Designing a minibinder against an Anaeromonas DUF2284 protein

The target is a DUF2284 domain-containing protein from Anaeromonas, possibly just one domain of it. The binder is a helical protein of 77 residues.

Target sequence: MLNNNDYISRGIEIYEIEPSEIIFDDSIRDYCKENKCGRYNKNFMCPPRIGTVEEYKEIIKSYNKGYILLIKDIINKPNINDHYNSQKKLHQIVLEVEEKLISNGYNKSLGFIAGECKLCSPCKLVEGYNECIHPNKARTSLEAVGVNVVETMKTKGIEIIFGTKNITWVGVVLMK

Starting binder: SLDNLTKHEAVEAIVEEMEKKGIDPSMVKKGHIEFHQLNVILLWVEGKISLEELAEFLKKEGLTQLYDAVVKAIKEQ

The two are predicted to dock like this:
């Protein structure tokens, strides 16, 4: 069991979630497939290199419990392209929580990050590689698997806010 | 200032400014812009980054259709 106090001092909010509370939006994948988001077939952790929305619905349904991991950060105007530090922090926290849950006796854990995987910059797929060079650490995002993050957070009473001063990154780790 | 917006309010603010500047807002309206991307575009709406700076960000993010719309607007200035 994760303790919220252990994470607050690290700037991480943690909430419990059940897999049945995760809300999917099938249309998310359709727009990415049209390559309008610019990420289709350019990252091993994005479509079409990952499973379908329907496959992920079944995978997620097979888990018993989960945690929402939320990082709020401040936009630093001097370099608008340097805001990924908190996104990468979320990725590392997702991996840490996966390991902690296994160490606490769960049989499996499965984490989802926010935004595209940034372990390589750019992803090695763009460089012609046939497989990811970080297979144990690369993670897909909630959005890439078809989750409606805003509506899912609403089921937990969490309003995702937007503005010129803050960025919100949301991840989930499931266990069974 | 643009603060404490819901996602819907953020999208509305961006679309309004894009329409005012003659930029095709269709990619923003479709709702497939990531959270951090919405926040950076709001910097442009508030005048804290230039249209050229926005274009550079969109290119790096791979938001090709929106990038093309912004570049078209720059060229028409």
């Amino acid at each position: 069991m994760l303790n919220n106090n252990d994470y607050i001092s690290r700037g991480i909010e943690i909430y419990e979630i059940e897999p049945s509370e995760i809300i999917f939006d099938d249309s998310i994948r359709d727009y990415c497939k049209e390559n309008k988001c610019g990420r289709y077939n350019k990252n091993f952790m994005c479509p079409p290199r990952i499973g379908t929305v329907e496959e992920y619905k079944e995978i997620i349904k097979s888990y018993n419990k989960g945690y929402i991991l939320l990082i709020k950060d401040i936009i630093n105007k001097p370099n608008i392209n340097d805001h990924y530090n908190s996104q990468k922090k979320l990725h590392q926290i997702v991996l840490e929580v996966e390991e902690k849950l296994i160490s606490n006796g769960y049989n499996k854990s499965l984490g989802f990050i926010a935004g595209e995987c940034k372990l390589c910059s750019p992803c090695k797929l763009v460089e012609g590689y046939n497989e990811c060079i970080h297979p144990n650490k690369a993670r897909t995002s909630l959005e890439a698997v078809g989750v409606n993050v805003v509506e899912t957070m609403k089921t937990k009473g969490i309003e995702i806010i937007f503005g010129t001063k803050n960025i919100t990154w949301v991840g989930v780790v499931l266990m069974k | 200032s643009l603060d404490n917006l819901t996602k819907h309010e953020a999208v509305e603010a961006i679309v309004e400014e894009m329409e005012k500047k003659g930029i095709d807002p269709s990619m923003v309206k479709k709702g497939h812009i990531e959270f951090h991307q919405l926040n950076v575009i709001l910097l442009w709406v508030e005048g804290k980054i230039s249209l050229e700076e926005l274009a550079e960000f969109l290119k790096k993010e791979g938001l090709t259709q929106l990038y093309d719309a912004v570049v078209k607007a720059i060229k028409e200035q």

The site includes a target loop running from E159 to K165, the strand after it bearing I167 and W169, helical residues such as Y31, I80 and Y84, and a second loop carrying R39. All structures and changes in binding here are computed, not measured.

Each mutant is compared with the template, meaning the best design so far. Replaced residues always belong to the binder, and the residues they touch belong to the target.

Is there any predicted benefit from K7Q with H36E? K7, in helix 1, rests on V150 and F162. H36, in helix 3, lies against H83, Y84, I167 and W169 and hydrogen-bonds to Y84.

Result: None; the pair is a predicted liability. Q7 keeps the lysine's contacts, but E36 retains only W169 and brings negative charge near the target's E143, making it the likelier culprit.

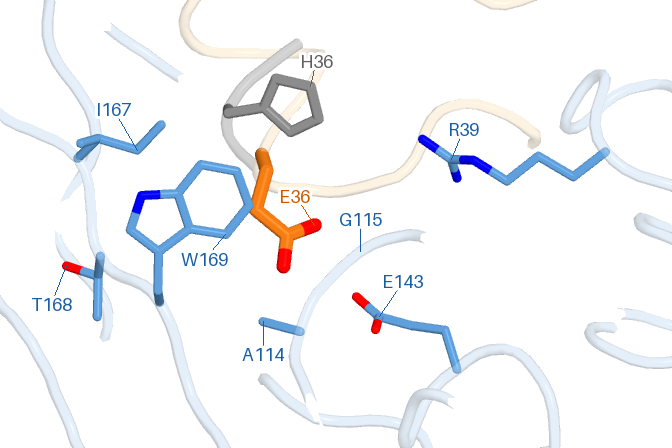
H36E near the target's E143, I167 and W169, with the old side chain gray, the new one orange and target residues blue. Each close-up shows one of several predicted models, with close polar atoms joined by dashes; a bond that most other predictions lack is treated as absent in the text.

If the template acquires L5V and V40A, which way does modelled binding move? L5, in the opening loop, lies on F162 and pairs with its backbone. V40, in helix 3, grazes I80 and H83.

Result: Sharply downward, most likely. V5 keeps both interactions, but A40 has no stable contact, and the binder's A10 leaves F162. Smaller side chains may fill the interface less well.

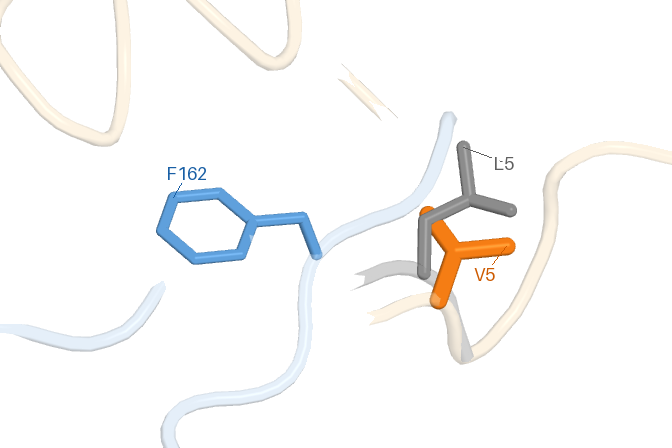
L5V beside the target's F162.

True or false: N4D, H36Y and Q37E strengthen predicted binding? N4, in the opening loop, touches I161 and pairs with the F162 backbone. H36 sits among H83, Y84, I167 and W169, while its neighbor Q37 brushes R39.

Result: False; predicted binding weakens. E37 gains a salt bridge to R39, but D4 loses I161, and Y36 loses H83 and Y84. Those losses seem to outweigh the new charge pair.

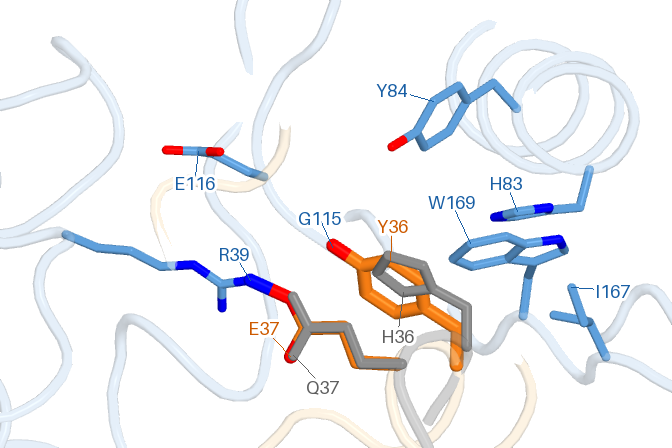
H36Y and Q37E with the target's R39, H83, Y84, I167 and W169.

Can you say whether L38K, I49M and E56D raise computed binding? L38, in helix 3, covers F162. Loop residue I49 just reaches I80, and E56, in helix 4, has no lasting contact.

Result: They don't; computed binding falls steeply. M49 settles on I80, D56 stays free, and K38 still meets F162, but the binder's F35 loses I160. A charge probably suits this hydrophobic patch poorly.

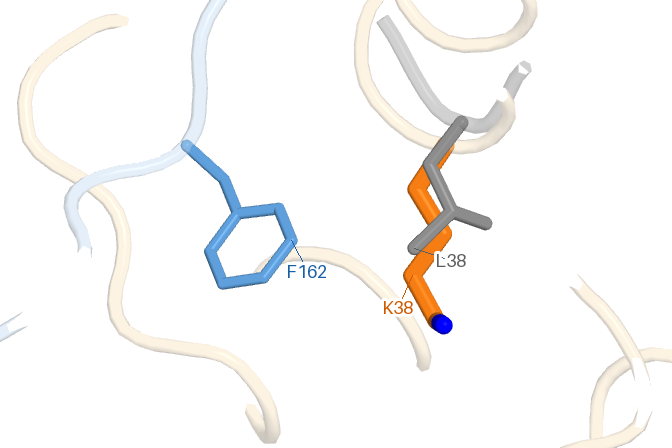
L38K beside the target's F162.

How would N4G, L5I and E61D change engagement with the target? N4 and L5 pair with the F162 backbone and touch I161 and F162, respectively. E61, in helix 4, forms a salt bridge with R39 and a hydrogen bond with Y84.

Result: They weaken modelled engagement. I5 and D61 preserve the old interactions, but G4 loses I161, and the binder's L2 loses its backbone pairing with T164. Flexible glycine may loosen the opening loop.

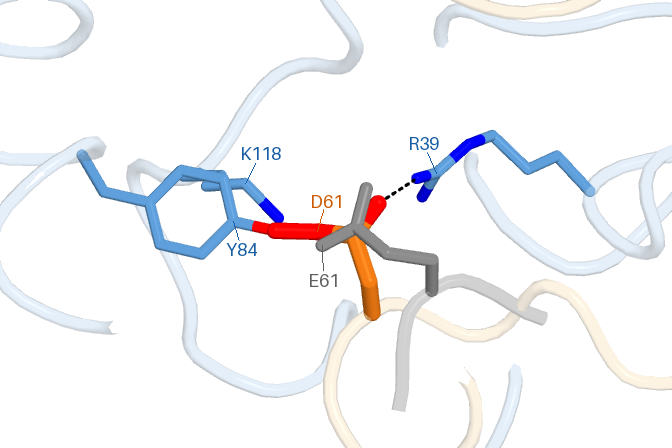
E61D with the target's R39, Y84 and K118.

Do L2F, K7M and E34I make the binder stickier in the model? L2 hydrogen-bonds to T164 through its backbone, K7 rests on V150 and F162, and loop residue E34 forms a salt bridge with R39.

Result: No, it is predicted to be less sticky. F2 keeps only part of the bonding to T164, M7 loses V150, and I34 gives up the bridge and merely skims E143. Isoleucine may be ill suited to these charged surroundings.

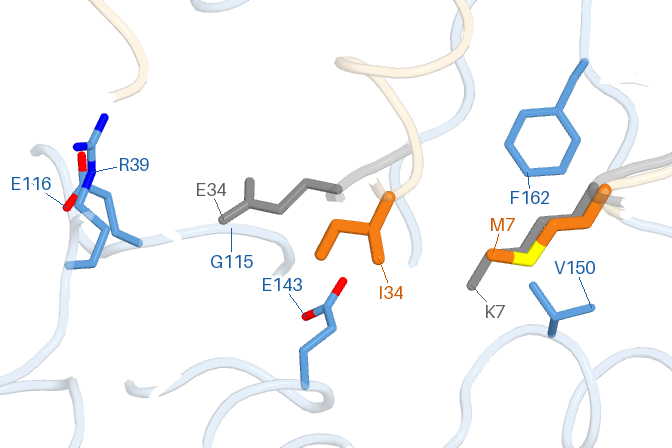
K7M and E34I with the target's R39, E143, V150 and F162.

Is any gain expected from H36K, F57A and L63E? H36 nestles against H83, Y84, I167 and W169. F57, in helix 4, covers I80, and loop residue L63 touches C37.

Result: None; a heavy loss is expected. K36 holds only W169, while A57 and E63 scarcely reach their partners. Thinner packing in all three places is a plausible cause.

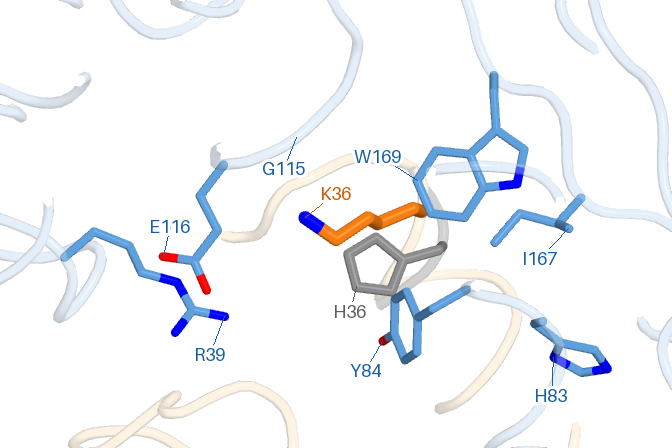
H36K with the target's H83, Y84, I167 and W169.

Suppose the template takes on K30Q, H32Y and L42N: where does predicted binding go? K30, in helix 2, leans on Y31. Loop residue H32 touches I28 and Y31 and bonds to the S27 backbone. L42, in helix 3, lies over F162 and G163.

Result: Far downward, most likely. No reliable bound arrangement emerges, so new contacts cannot be read. Losing leucine's hydrophobic cover is one possible reason.

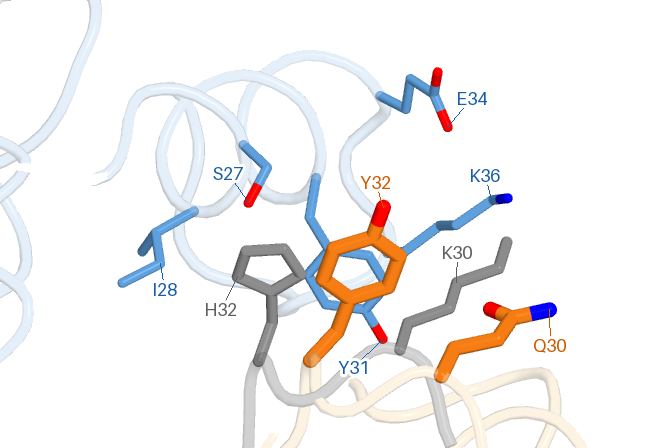
H32Y and K30Q near the target's S27, I28 and Y31.

True or false: E34Q, V40I and K60Q strengthen modelled binding? E34 pairs with R39, V40 grazes I80 and H83, and K60, in helix 4, hardly reaches N81.

Result: True, modelled binding improves, and this mutant becomes the template. The larger I40 packs against I80, and Q60 hydrogen-bonds to N81; either could help. Q34 only brushes R39 and G115, so the old salt bridge appears dispensable.

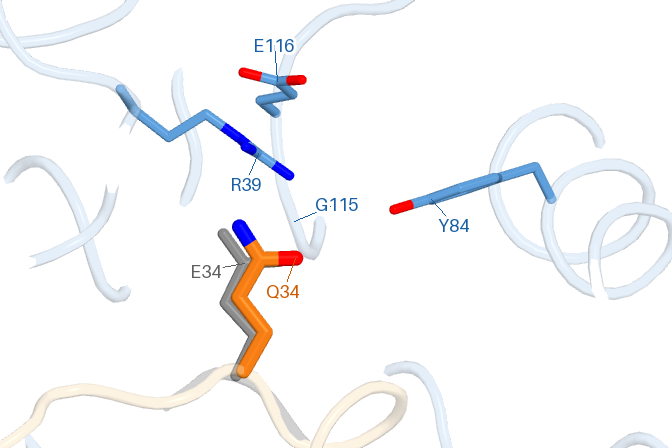
E34Q with the target's R39, G115 and E116.

Would you say N39V and L43E raise predicted binding? Both sit in helix 3. N39 touches I167 and hydrogen-bonds to the backbones of G163 and N166, while L43 contacts I75, K77 and T164.

Result: They don't; they lower the prediction greatly. V39 reaches I75, but its side chain cannot hydrogen-bond, and E43 keeps only T164. The mutant seems to put grease where an amide fits and charge where grease fits.

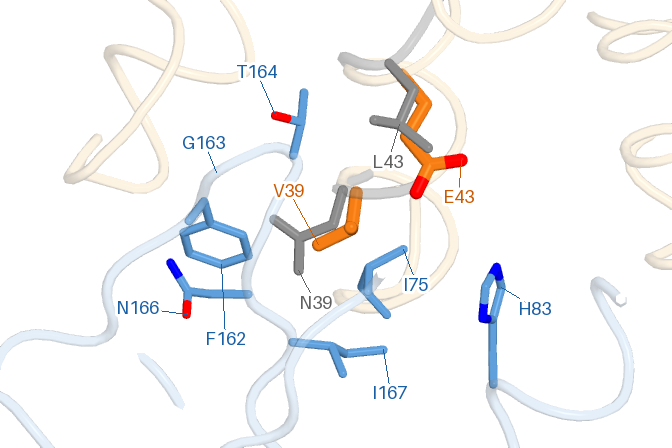
N39V and L43E with the target's I75, G163, T164 and N166.

How would L5F, L42I and L63W alter engagement? L5 rests on F162 and pairs with its backbone, L42 covers F162 and G163, and L63 now skims K36 and C37.

Result: Computed engagement weakens greatly. I42 keeps its partners, and W63 packs on C37 and bonds to the K36 backbone. However, F5 retains only the backbone pairing, and the binder's A10 and E46 lose contact with F162 and a bond to T164, respectively. Altered side-chain shapes may unsettle the fit along this target loop.

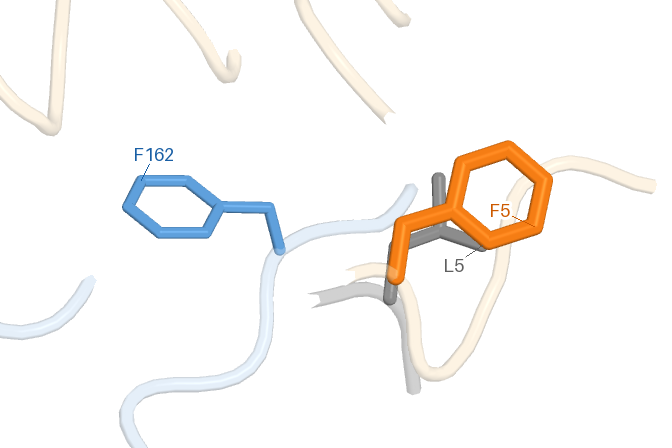
L5F beside the target's F162.

Do L5N, H36I and L42K give a stickier binder in the model? Both leucines lie on F162, and H36 contacts H83, Y84, I167 and W169.

Result: No, a far less sticky one is predicted, with no dependable placement on the target. Polar side chains around F162 could be responsible, as could losing the histidine.

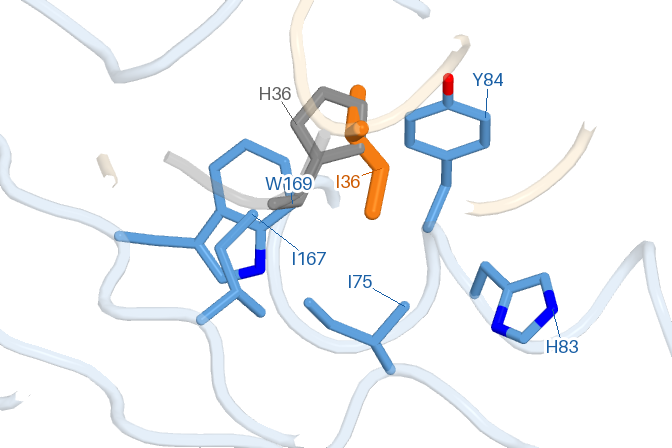
H36I with the target's H83, Y84, I167 and W169.

Is there any computed benefit from K30N and F35Q? K30 now only grazes Y31. F35, in helix 3, sits against hydrophobic V149, V150, I160 and F162.

Result: Yes, a predicted benefit, and this mutant is the new template. N30 has no stable contact. Q35 gives up the valines, packs on I160, F162 and T168, and hydrogen-bonds to the backbones of I161 and T168. Its amide probably satisfies backbone groups that phenylalanine cannot.

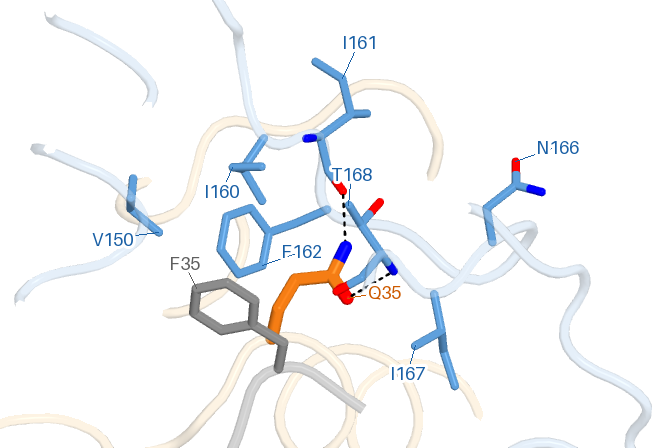
F35Q with the target's I160, I161, F162 and T168.

If the template acquires Q35Y, E53L and E61R, which way does modelled binding move? Q35 bonds to the I161 and T168 backbones. In helix 4, E53 has no steady partner, and E61 bonds to Y84 and the R39 backbone.

Result: Downward, most likely. Y35 reaches the valines and bonds to the T168 and V170 backbones, but loses I161. L53 stays free, while R61 loses the Y84 bond and nears the target's positive K118. Either the lost bonds or the repulsion could explain the drop.

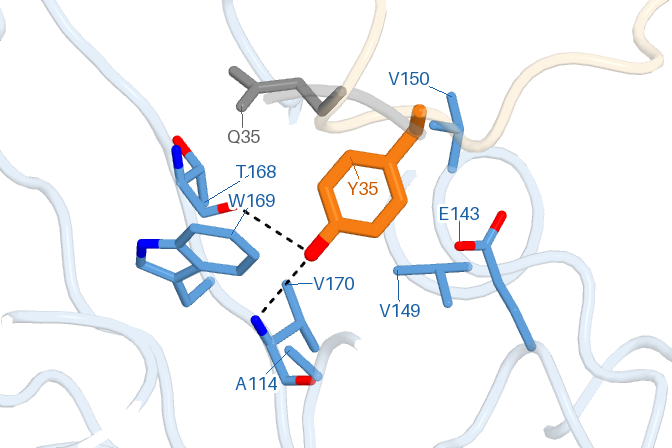
Q35Y with the target's E143, V149, V150, T168 and V170.

True or false: D3E, I33L and K48E strengthen computed binding? All three are in loops. D3 forms a salt bridge with K165, I33 has no regular contact, and K48 touches K77 and bonds to it through its backbone.

Result: True, computed binding improves, and the template takes all three. E3 keeps the bridge, L33 brushes Y31, and E48 lets go of K77. These contacts do not explain the gain.

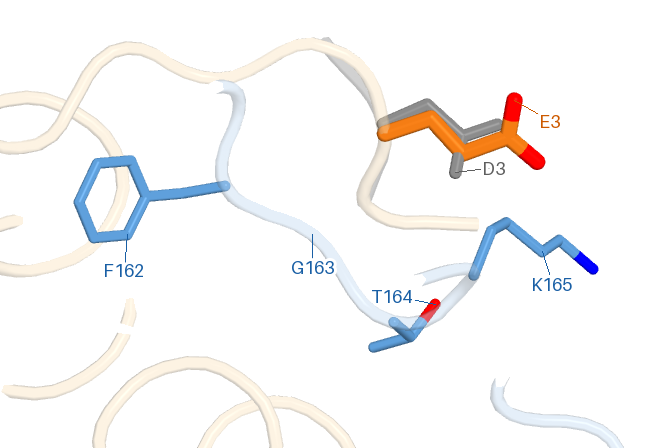
D3E with the target's T164 and K165.

Can you say whether N4E, A10S and E53T raise predicted binding? N4 touches I161 and pairs with the F162 backbone, A10 in helix 1 rests on F162, and E53 has no steady partner.

Result: They don't; predicted binding drops sharply and the binder shifts position. E4 loses its contacts, S10 and T53 only graze T164 and P78, respectively, and the binder's L2 releases T164. The opening loop appears to have lost its register.

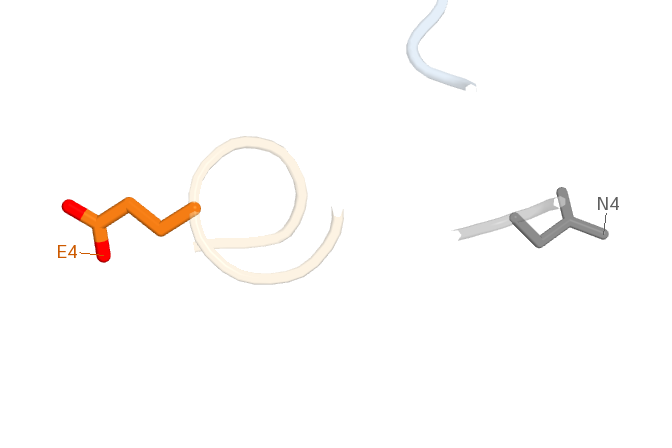
N4E, with the old binder laid onto the new pose and no target residue near enough to draw.

The best design carries D3E, K30N, I33L, E34Q, F35Q, V40I, K48E and K60Q. It is predicted to bind far better than the start, with a confidently modelled interface.

Final binder: SLENLTKHEAVEAIVEEMEKKGIDPSMVKNGHLQQHQLNIILLWVEGEISLEELAEFLKQEGLTQLYDAVVKAIKEQ

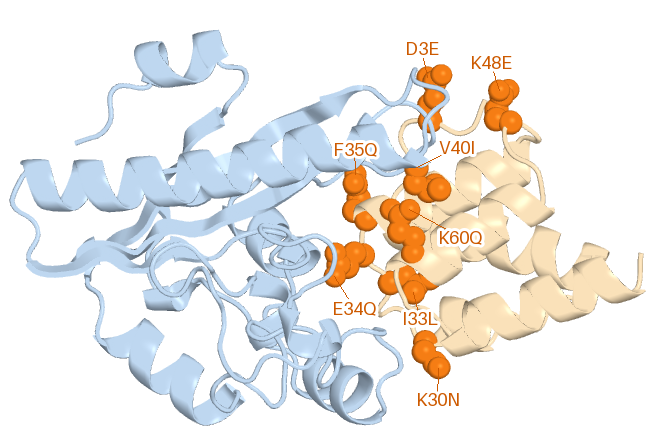
The final complex, with the target pale blue, the binder pale orange and side chains that differ from the start as orange spheres.

What does this target want? The predictions favor a binder that follows the target's I161 to K165 loop, with backbone bonds from binder positions 2, 4 and 5, an acid at 3 facing K165, and hydrophobic L5, A10, L38, L42 and L43 along F162 to T164. They favor amides at binder positions 35 and 39 to bond with the target's backbone, and histidine at 36 against I167 and W169. Binder residues I40 and F57 cover the target's I80, while Q60 and E61 supply polar bonds around N81 and Y84.

The predictions discourage polar or charged replacements for those leucines, and like charges near the target's E143 or K118. Every mutant that replaces the binder's N4, L5, H36 or L42 fares worse. Since replacements always come in groups, these preferences for individual positions remain inferences.